The starting design was a 123-residue nanobody (VHH) directed at ribosome modulation factor, and the prediction could not seat it on that target with any confidence. The structures described here were computed, and every effect on binding comes from a calculated assessment of the interface rather than from experiment.

The target sequence was: MPRQNGLGWDLESLSRAYRQGYAAGYIGMARDRCPYRGDVVVSAWEAGWEDGAITLAEAHKVERVRIA

The starting nanobody was: QVQLVESGGGLVQAGGSLRLSCAASGSDFSIIIAGWYRQAPGKERELVAAILRSGFTLYADSVKGRFTISRDNAKNTVYLQMNSLKPEDTAVYYCNFDFREDVGGGVIFAEYWGKGTPVTVSS

In silico complex, binder last:
Amino acid sequence: MPRQNGLGWDLESLSRAYRQGYAAGYIGMARDRCPYRGDVVVSAWEAGWEDGAITLAEAHKVERVRIA
Amino acid sequence: QVQLVESGGGLVQAGGSLRLSCAASGSDFSIIIAGWYRQAPGKERELVAAILRSGFTLYADSVKGRFTISRDNAKNTVYLQMNSLKPEDTAVYYCNFDFREDVGGGVIFAEYWGKGTPVTVSS
């Protein structure tokens, strides 16, 4: 596969990986389910996953308060 | 809504140092990826360095060991410390931020570019 810019990464690819990770973390997917290989892209996906997991945890706080 | 303000460019002698800053102003948001590009006259724009929200940093081979990217989350600011500058580093430097913003009913992702800051390295 060709590498972008000769650097082995580009920002568009990293942004896409972040957004996919965010969705995964938000739905409670395990962190080790990352579909990417390569240190750079995996780091972007995992950063997204962490942020999505935080969002899910905040949603659980609101849901806990509303339990009837 | 979000404005990126670059600073710290200018004229410097070869072997010198400059520190570029790129500050995001506006509403609260999360910077998820930030980077610096440069474009010299007659050349294609190239990515110089990037920093992820996790703190992971990336560098072009041409600047490794000389440039350091960092961020200050409290100020929504990203820095590029440029040491051991060479005439080949002469370019306009652009910062680029990818943001996450929480909105009613979800999140949005947006990309912003600075206007550019010229750097000239004389021999």

Residues are numbered sequentially along each chain, not by an antibody scheme. At each step, substitutions were made in the incumbent, the best nanobody up to that point.

The first step, F56S/R100F/F109I, was computed to be unfavorable. It removed an aromatic ring from CDR2 and, in CDR3, exchanged a positive charge for a ring and a ring for a branched chain. Neither design had a reliable placement, so contacts could not explain the loss, and the starting design was retained.

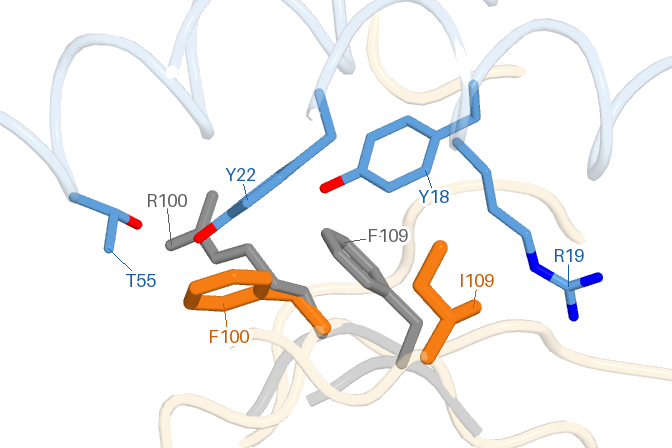
R100F/F109I near target Y18, R19, Y22 and T55, with the old binder laid onto the new pose; in the close-ups, old side chains are gray, new ones orange and target residues blue. Throughout, dashed lines are the polar contacts of just the one model drawn; a bond that most other predictions lack is treated as absent in the text.

D98Q, in CDR3, was predicted to strengthen binding and was carried forward. The nanobody now took a defined position, with its Q98 lying against target L11 and S15 and hydrogen bonding to the serine. Glutamine is longer than aspartate, uncharged and able to donate a hydrogen bond, which plausibly suited a partly hydrophobic helix surface near the acidic target E12.

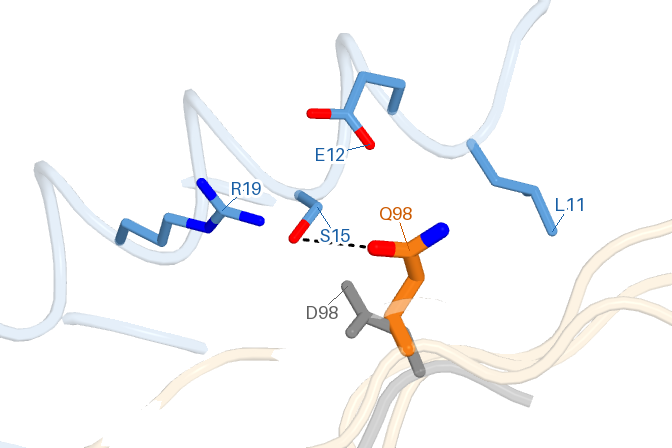
D98Q beside target L11, E12, S15 and R19.

With I32L/L58I, predicted affinity was lower. In the incumbent, I32 of CDR1 rested on target Y18, and L58 of CDR2 on target W9 and V40; the variant could not be reliably placed. Both substitutions preserved hydrophobicity and only moved a branch point, suggesting that shape mattered at one or both positions.

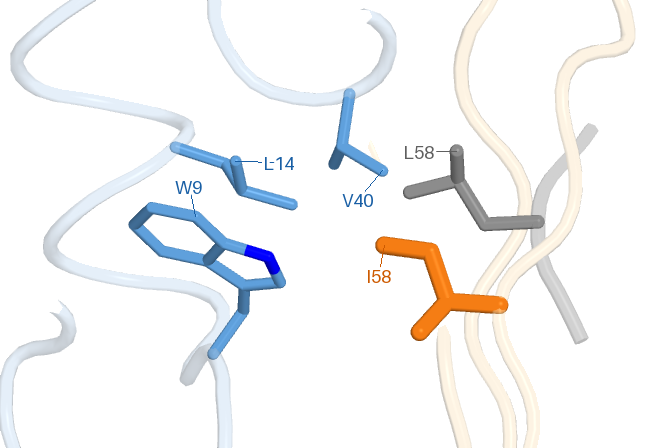
L58I with target W9, L14 and V40.

The next pair, R53Y/N96A, came out behind in the prediction. R53 in CDR2 had lain against target D51, and N96 in CDR3 against target L11, but the variant's position was uncertain. Removing a positive charge beside an aspartate or shortening a side chain beside the leucine could each have been responsible.

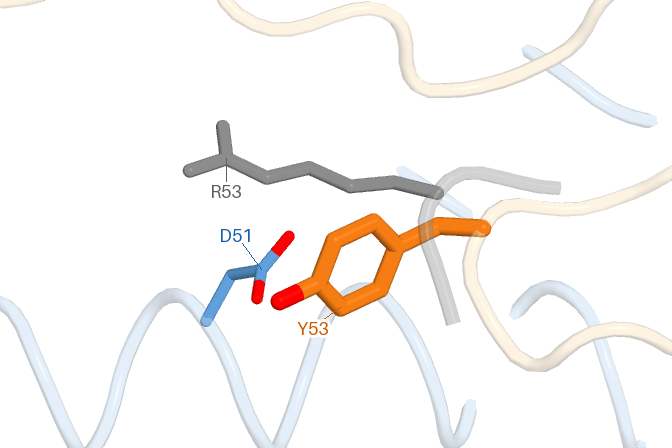
R53Y next to target D51.

L58I/D102N left predicted affinity about the same, and the incumbent stayed. Binder I58 still met target V40 but no longer W9, while CDR3 residue 102 only grazed target Y22 as either acid or amide. The tolerance of L58I here cast suspicion on I32L in the earlier pair, without isolating it.

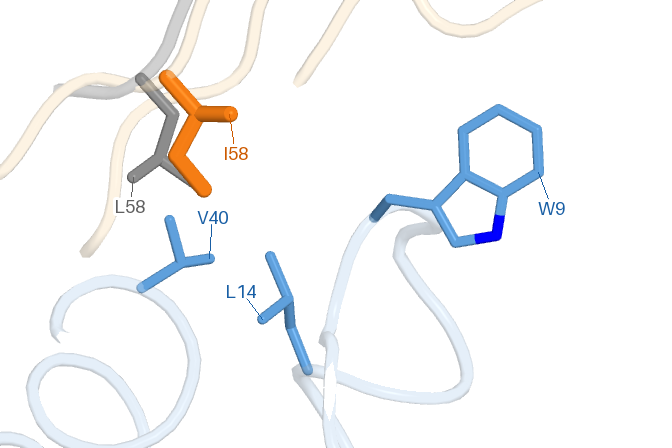
L58I among target W9, L14 and V40.

F56S/L58Y was neither favored nor disfavored by the calculation and was not retained. Serine at binder position 56 gave up the phenylalanine's contact with target S43, and tyrosine at 58 lay against target L7 and W9 instead of W9 and V40. Either both CDR2 positions were permissive or the effects offset each other.

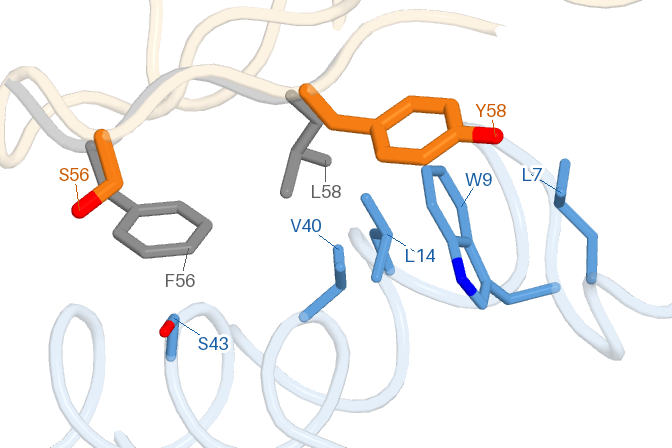
F56S/L58Y with target L7, W9, L14, V40 and S43.

The calculation disfavored S54T/F109R. S54 in CDR2 had only brushed target A47, whereas F109 in CDR3 had packed against target Y18 and R19. The variant had no dependable placement. Replacing a ring with a positive charge beside a target arginine seemed the likelier cause, although the pair did not separate the two effects.

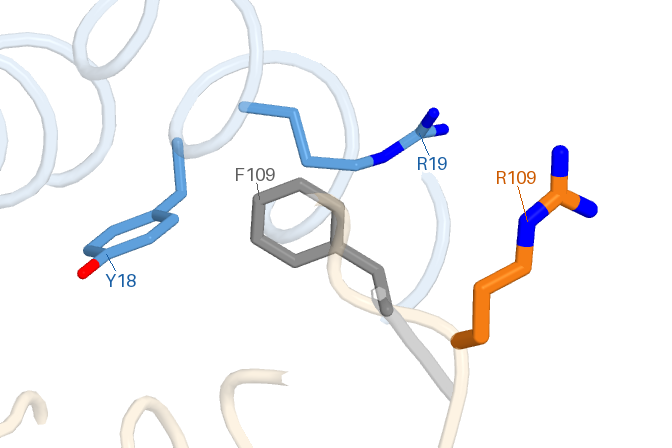
F109R beside target Y18 and R19.

For F56K/F109Y, predicted affinity was higher, and this design became the incumbent. Binder K56 kept the contact with target S43 and added a salt bridge to D39, while binder Y109 met target Y18 and R19 as phenylalanine had. I33 in CDR1 also gained contact with target L11. The new charge pair offered the simplest explanation, but neither substitution was tested alone.

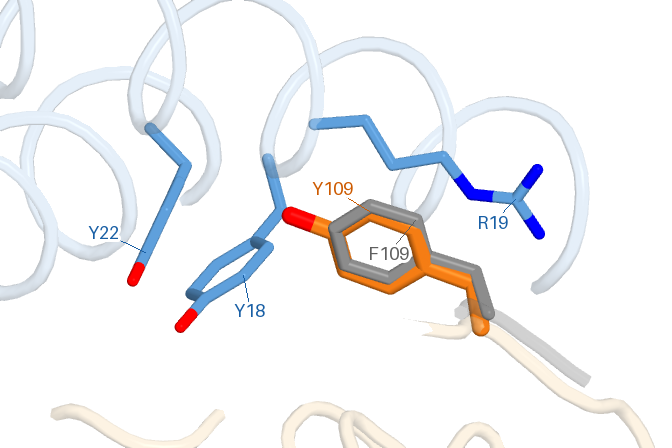
F109Y with target Y18, R19 and Y22.

I32L/Q98M/Y109Q was computed to be strongly unfavorable. All three positions had faced one target helix: binder I32 at target Y18, binder Q98 at target L11 and S15, and binder Y109 at target Y18 and R19. Methionine lacks the amide that had bonded to S15, and glutamine lacks an aromatic face. The variant could not be confidently positioned, and the blame could not be apportioned.

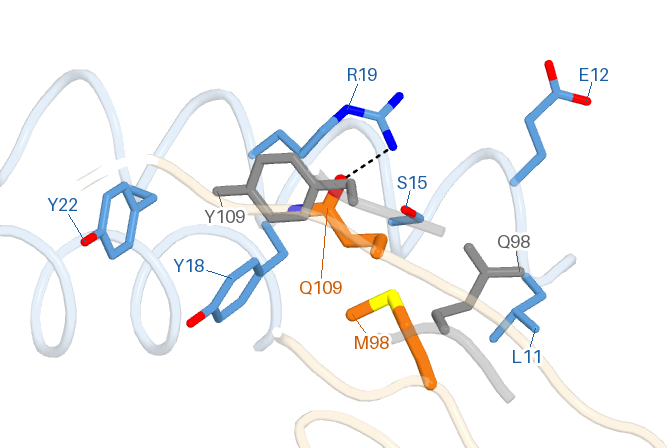
Q98M/Y109Q along target L11, E12, S15, Y18, R19 and Y22.

Y109R, made alone, was predicted to weaken binding greatly. The tyrosine had rested on target Y18 and R19, but arginine found no lasting partner. Binder R53 also lost its packing against target D51, and binder R100 its hydrogen bond to target Y18. The ring therefore appeared to support contacts beyond its own, and repulsion from target R19 may have compounded its loss.

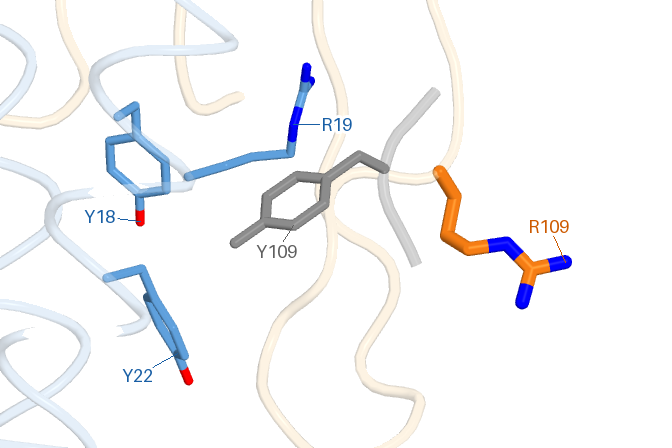
Y109R near target Y18, R19 and Y22.

K56R/V107N made no appreciable difference to the prediction and was set aside. Binder R56 preserved the salt bridge to target D39 and hydrogen bonded to S43, and N107 in CDR3 lay on target Y22 as valine had. Binder R100 gained packing against target Y18 but lost its salt bridge to D51. Either basic side chain seemed adequate at position 56.

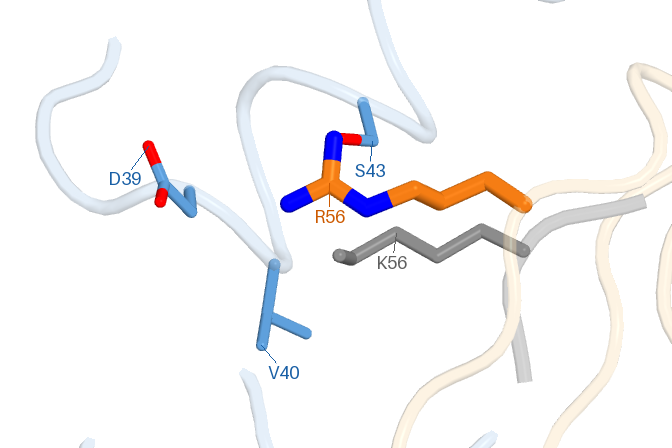
K56R with target D39, V40 and S43.

I33V/Y109F came out level in the prediction, leaving the incumbent in place. The smaller binder V33 still reached target L11, L14 and S15, and binder F109 added target Y22 to Y18 and R19. Gains elsewhere, including a hydrogen bond from binder S54 to target S43, brought no net advantage. At position 109, the ring apparently mattered more than the hydroxyl.

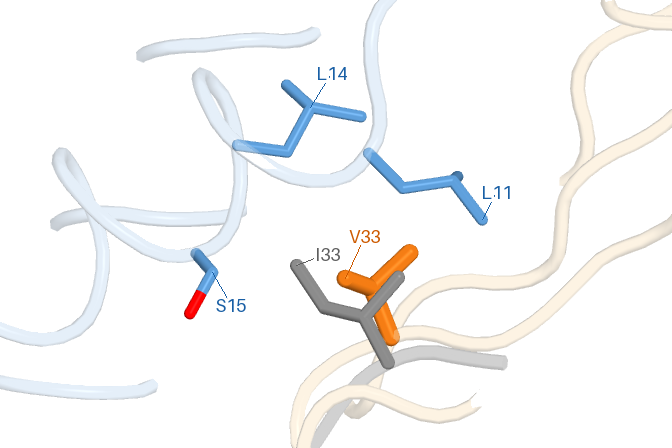
I33V against target L11, L14 and S15.

A50V/D102E was disfavored by the calculation. Valine at CDR2 position 50 packed against target L11, which alanine had scarcely reached, but binder Q98 lost its own contact with that leucine. Binder E102 remained peripheral, skimming target Y22 and now T55. The added bulk at 50 may have disturbed the fit around target L11, trading a useful contact for a poorer one.

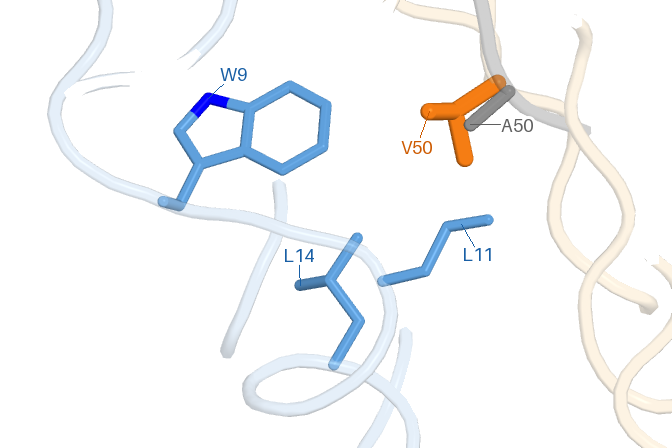
A50V beside target W9, L11 and L14.

After L58V/Y59F, predicted affinity was essentially unchanged, and neither substitution was kept. Binder V58 touched target W9 as well as V40, and the previously unengaged residue 59 just reached target L7. Binder K56 also added packing against target D39. Again, additional contacts did not amount to a better design.

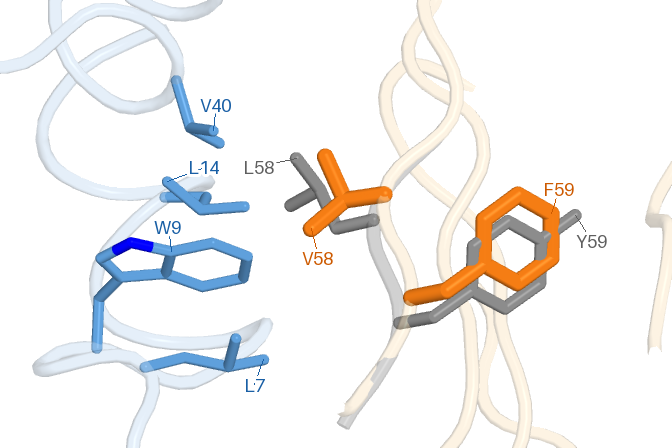
L58V/Y59F with target L7, W9, L14 and V40.

I33V/L58D came out ahead in the prediction, and both substitutions were carried forward. Binder V33 retained target L11, L14 and S15, while binder D58 added target L7 to V40. Binder I32 gained target S15, and framework L47 gained L7 and D10 in the target's N-terminal loop. Because I33V had earlier been part of a neutral pair, L58D was the likelier contributor. It formed no salt bridge, so any benefit may have come from altered seating against the loop.

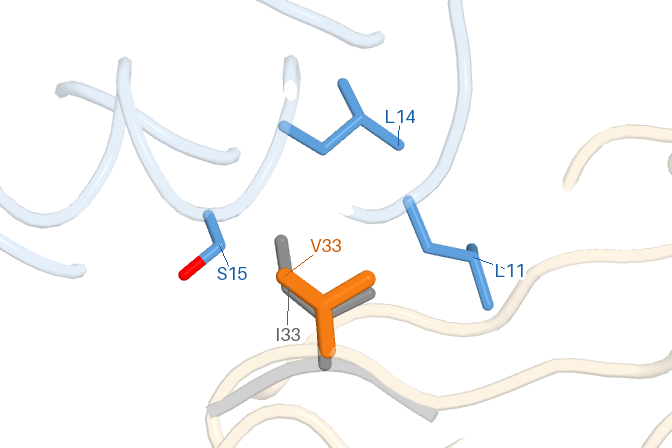
I33V with target L11, L14 and S15.

Predicted affinity was much lower for G35Y/D58Y. G35 in CDR1 had made glancing contact with target L11, and binder D58 had lain against target L7 and V40; the variant had no trustworthy placement. Tyrosine at 58 had been tolerated in an earlier background, so crowding by the large ring at 35 was the more probable cause, though losing the aspartate may have contributed.

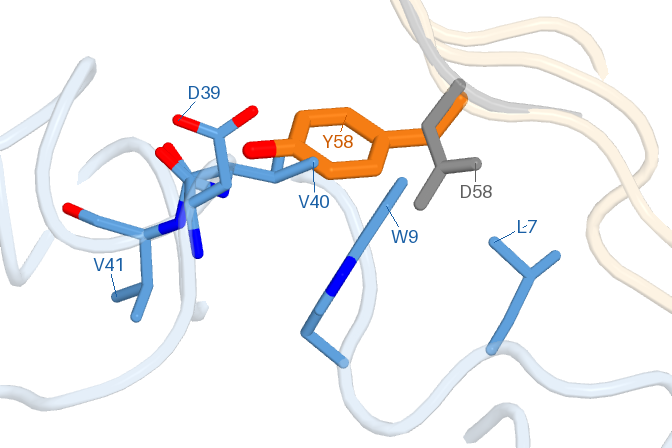
D58Y near target L7, W9, D39, V40 and V41, with the variant laid onto the earlier design's pose.

R53K/S54T/V107P was computed to be favorable and became the incumbent. Binder K53 kept the salt bridge to target D51 but shed the arginine's packing against Y18 and D51. Binder T54 lost the hydrogen bond to target S43, only brushing S43 and A47, and binder P107 stayed on target Y22. These contacts did not explain the gain; proline may have stiffened CDR3, but its effect was not isolated.

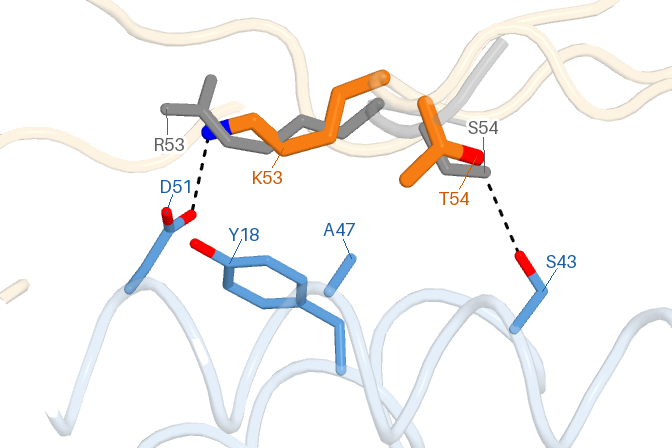
R53K/S54T with target Y18, S43, A47 and D51.

I31T/E101L/Y109F was computed to be roughly neutral and was not adopted. Binder residues 31 and 101 had no steady target partner before or after, and the ring at 109 remained on target Y18 and R19. CDR2 picked up contacts with target V40 and A47, while binder I32 lost target S15.

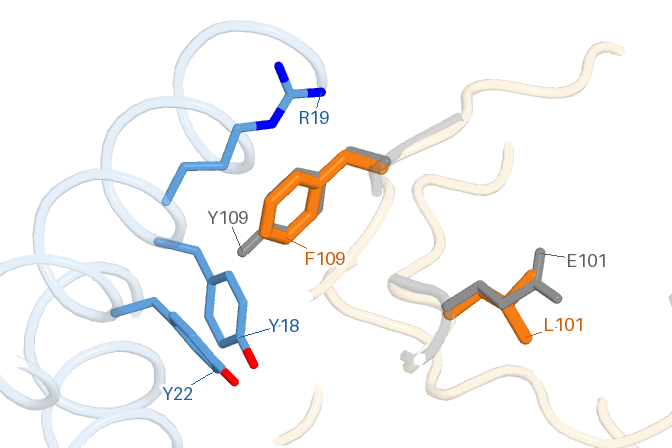
E101L/Y109F shown with target Y18, R19 and Y22.

The best design overall carried I33V/R53K/S54T/F56K/L58D/D98Q/V107P/F109Y. It came out far ahead of the starting design in the prediction, although confidence in its modelled interface was only moderate.

Its sequence was: QVQLVESGGGLVQAGGSLRLSCAASGSDFSIIVAGWYRQAPGKERELVAAILKTGKTDYADSVKGRFTISRDNAKNTVYLQMNSLKPEDTAVYYCNFQFREDVGGGPIYAEYWGKGTPVTVSS

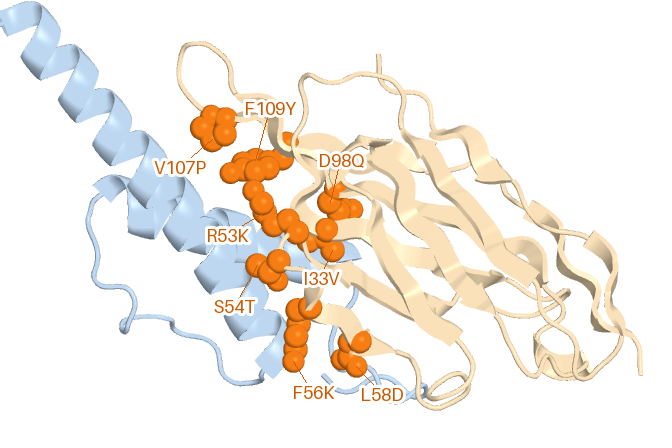
The whole final complex, with the target pale blue, the binder pale orange and side chains that differ from the start as orange spheres.

Taken together, the predictions favored a binder that fitted closely along the target helix running from L11 to Y22. The firmest evidence, from single substitutions, supported glutamine over aspartate at binder position 98, hydrogen bonding to target S15, and an aromatic ring at 109 against target Y18 and R19, where tyrosine and phenylalanine both served. In the final model, binder V33, Y37, L47, N96 and Q98 surrounded target L11, binder I32 met target Y18, and binder P107 rested on target Y22.

Less directly, the predictions favored basic side chains opposite the target's acids: lysine or arginine at binder 56 for target D39, and at binder 53, alongside R100, for target D51. Binder position 58, facing target L7, W9 and V40, accepted several side chains, with aspartate present in the best combination. The clearest thing to avoid was arginine at 109. Other nonaromatic residues there, leucine at 32, and added bulk at 35 or 50 beside target L11 also warranted caution, although each was disfavored only in combination with other substitutions.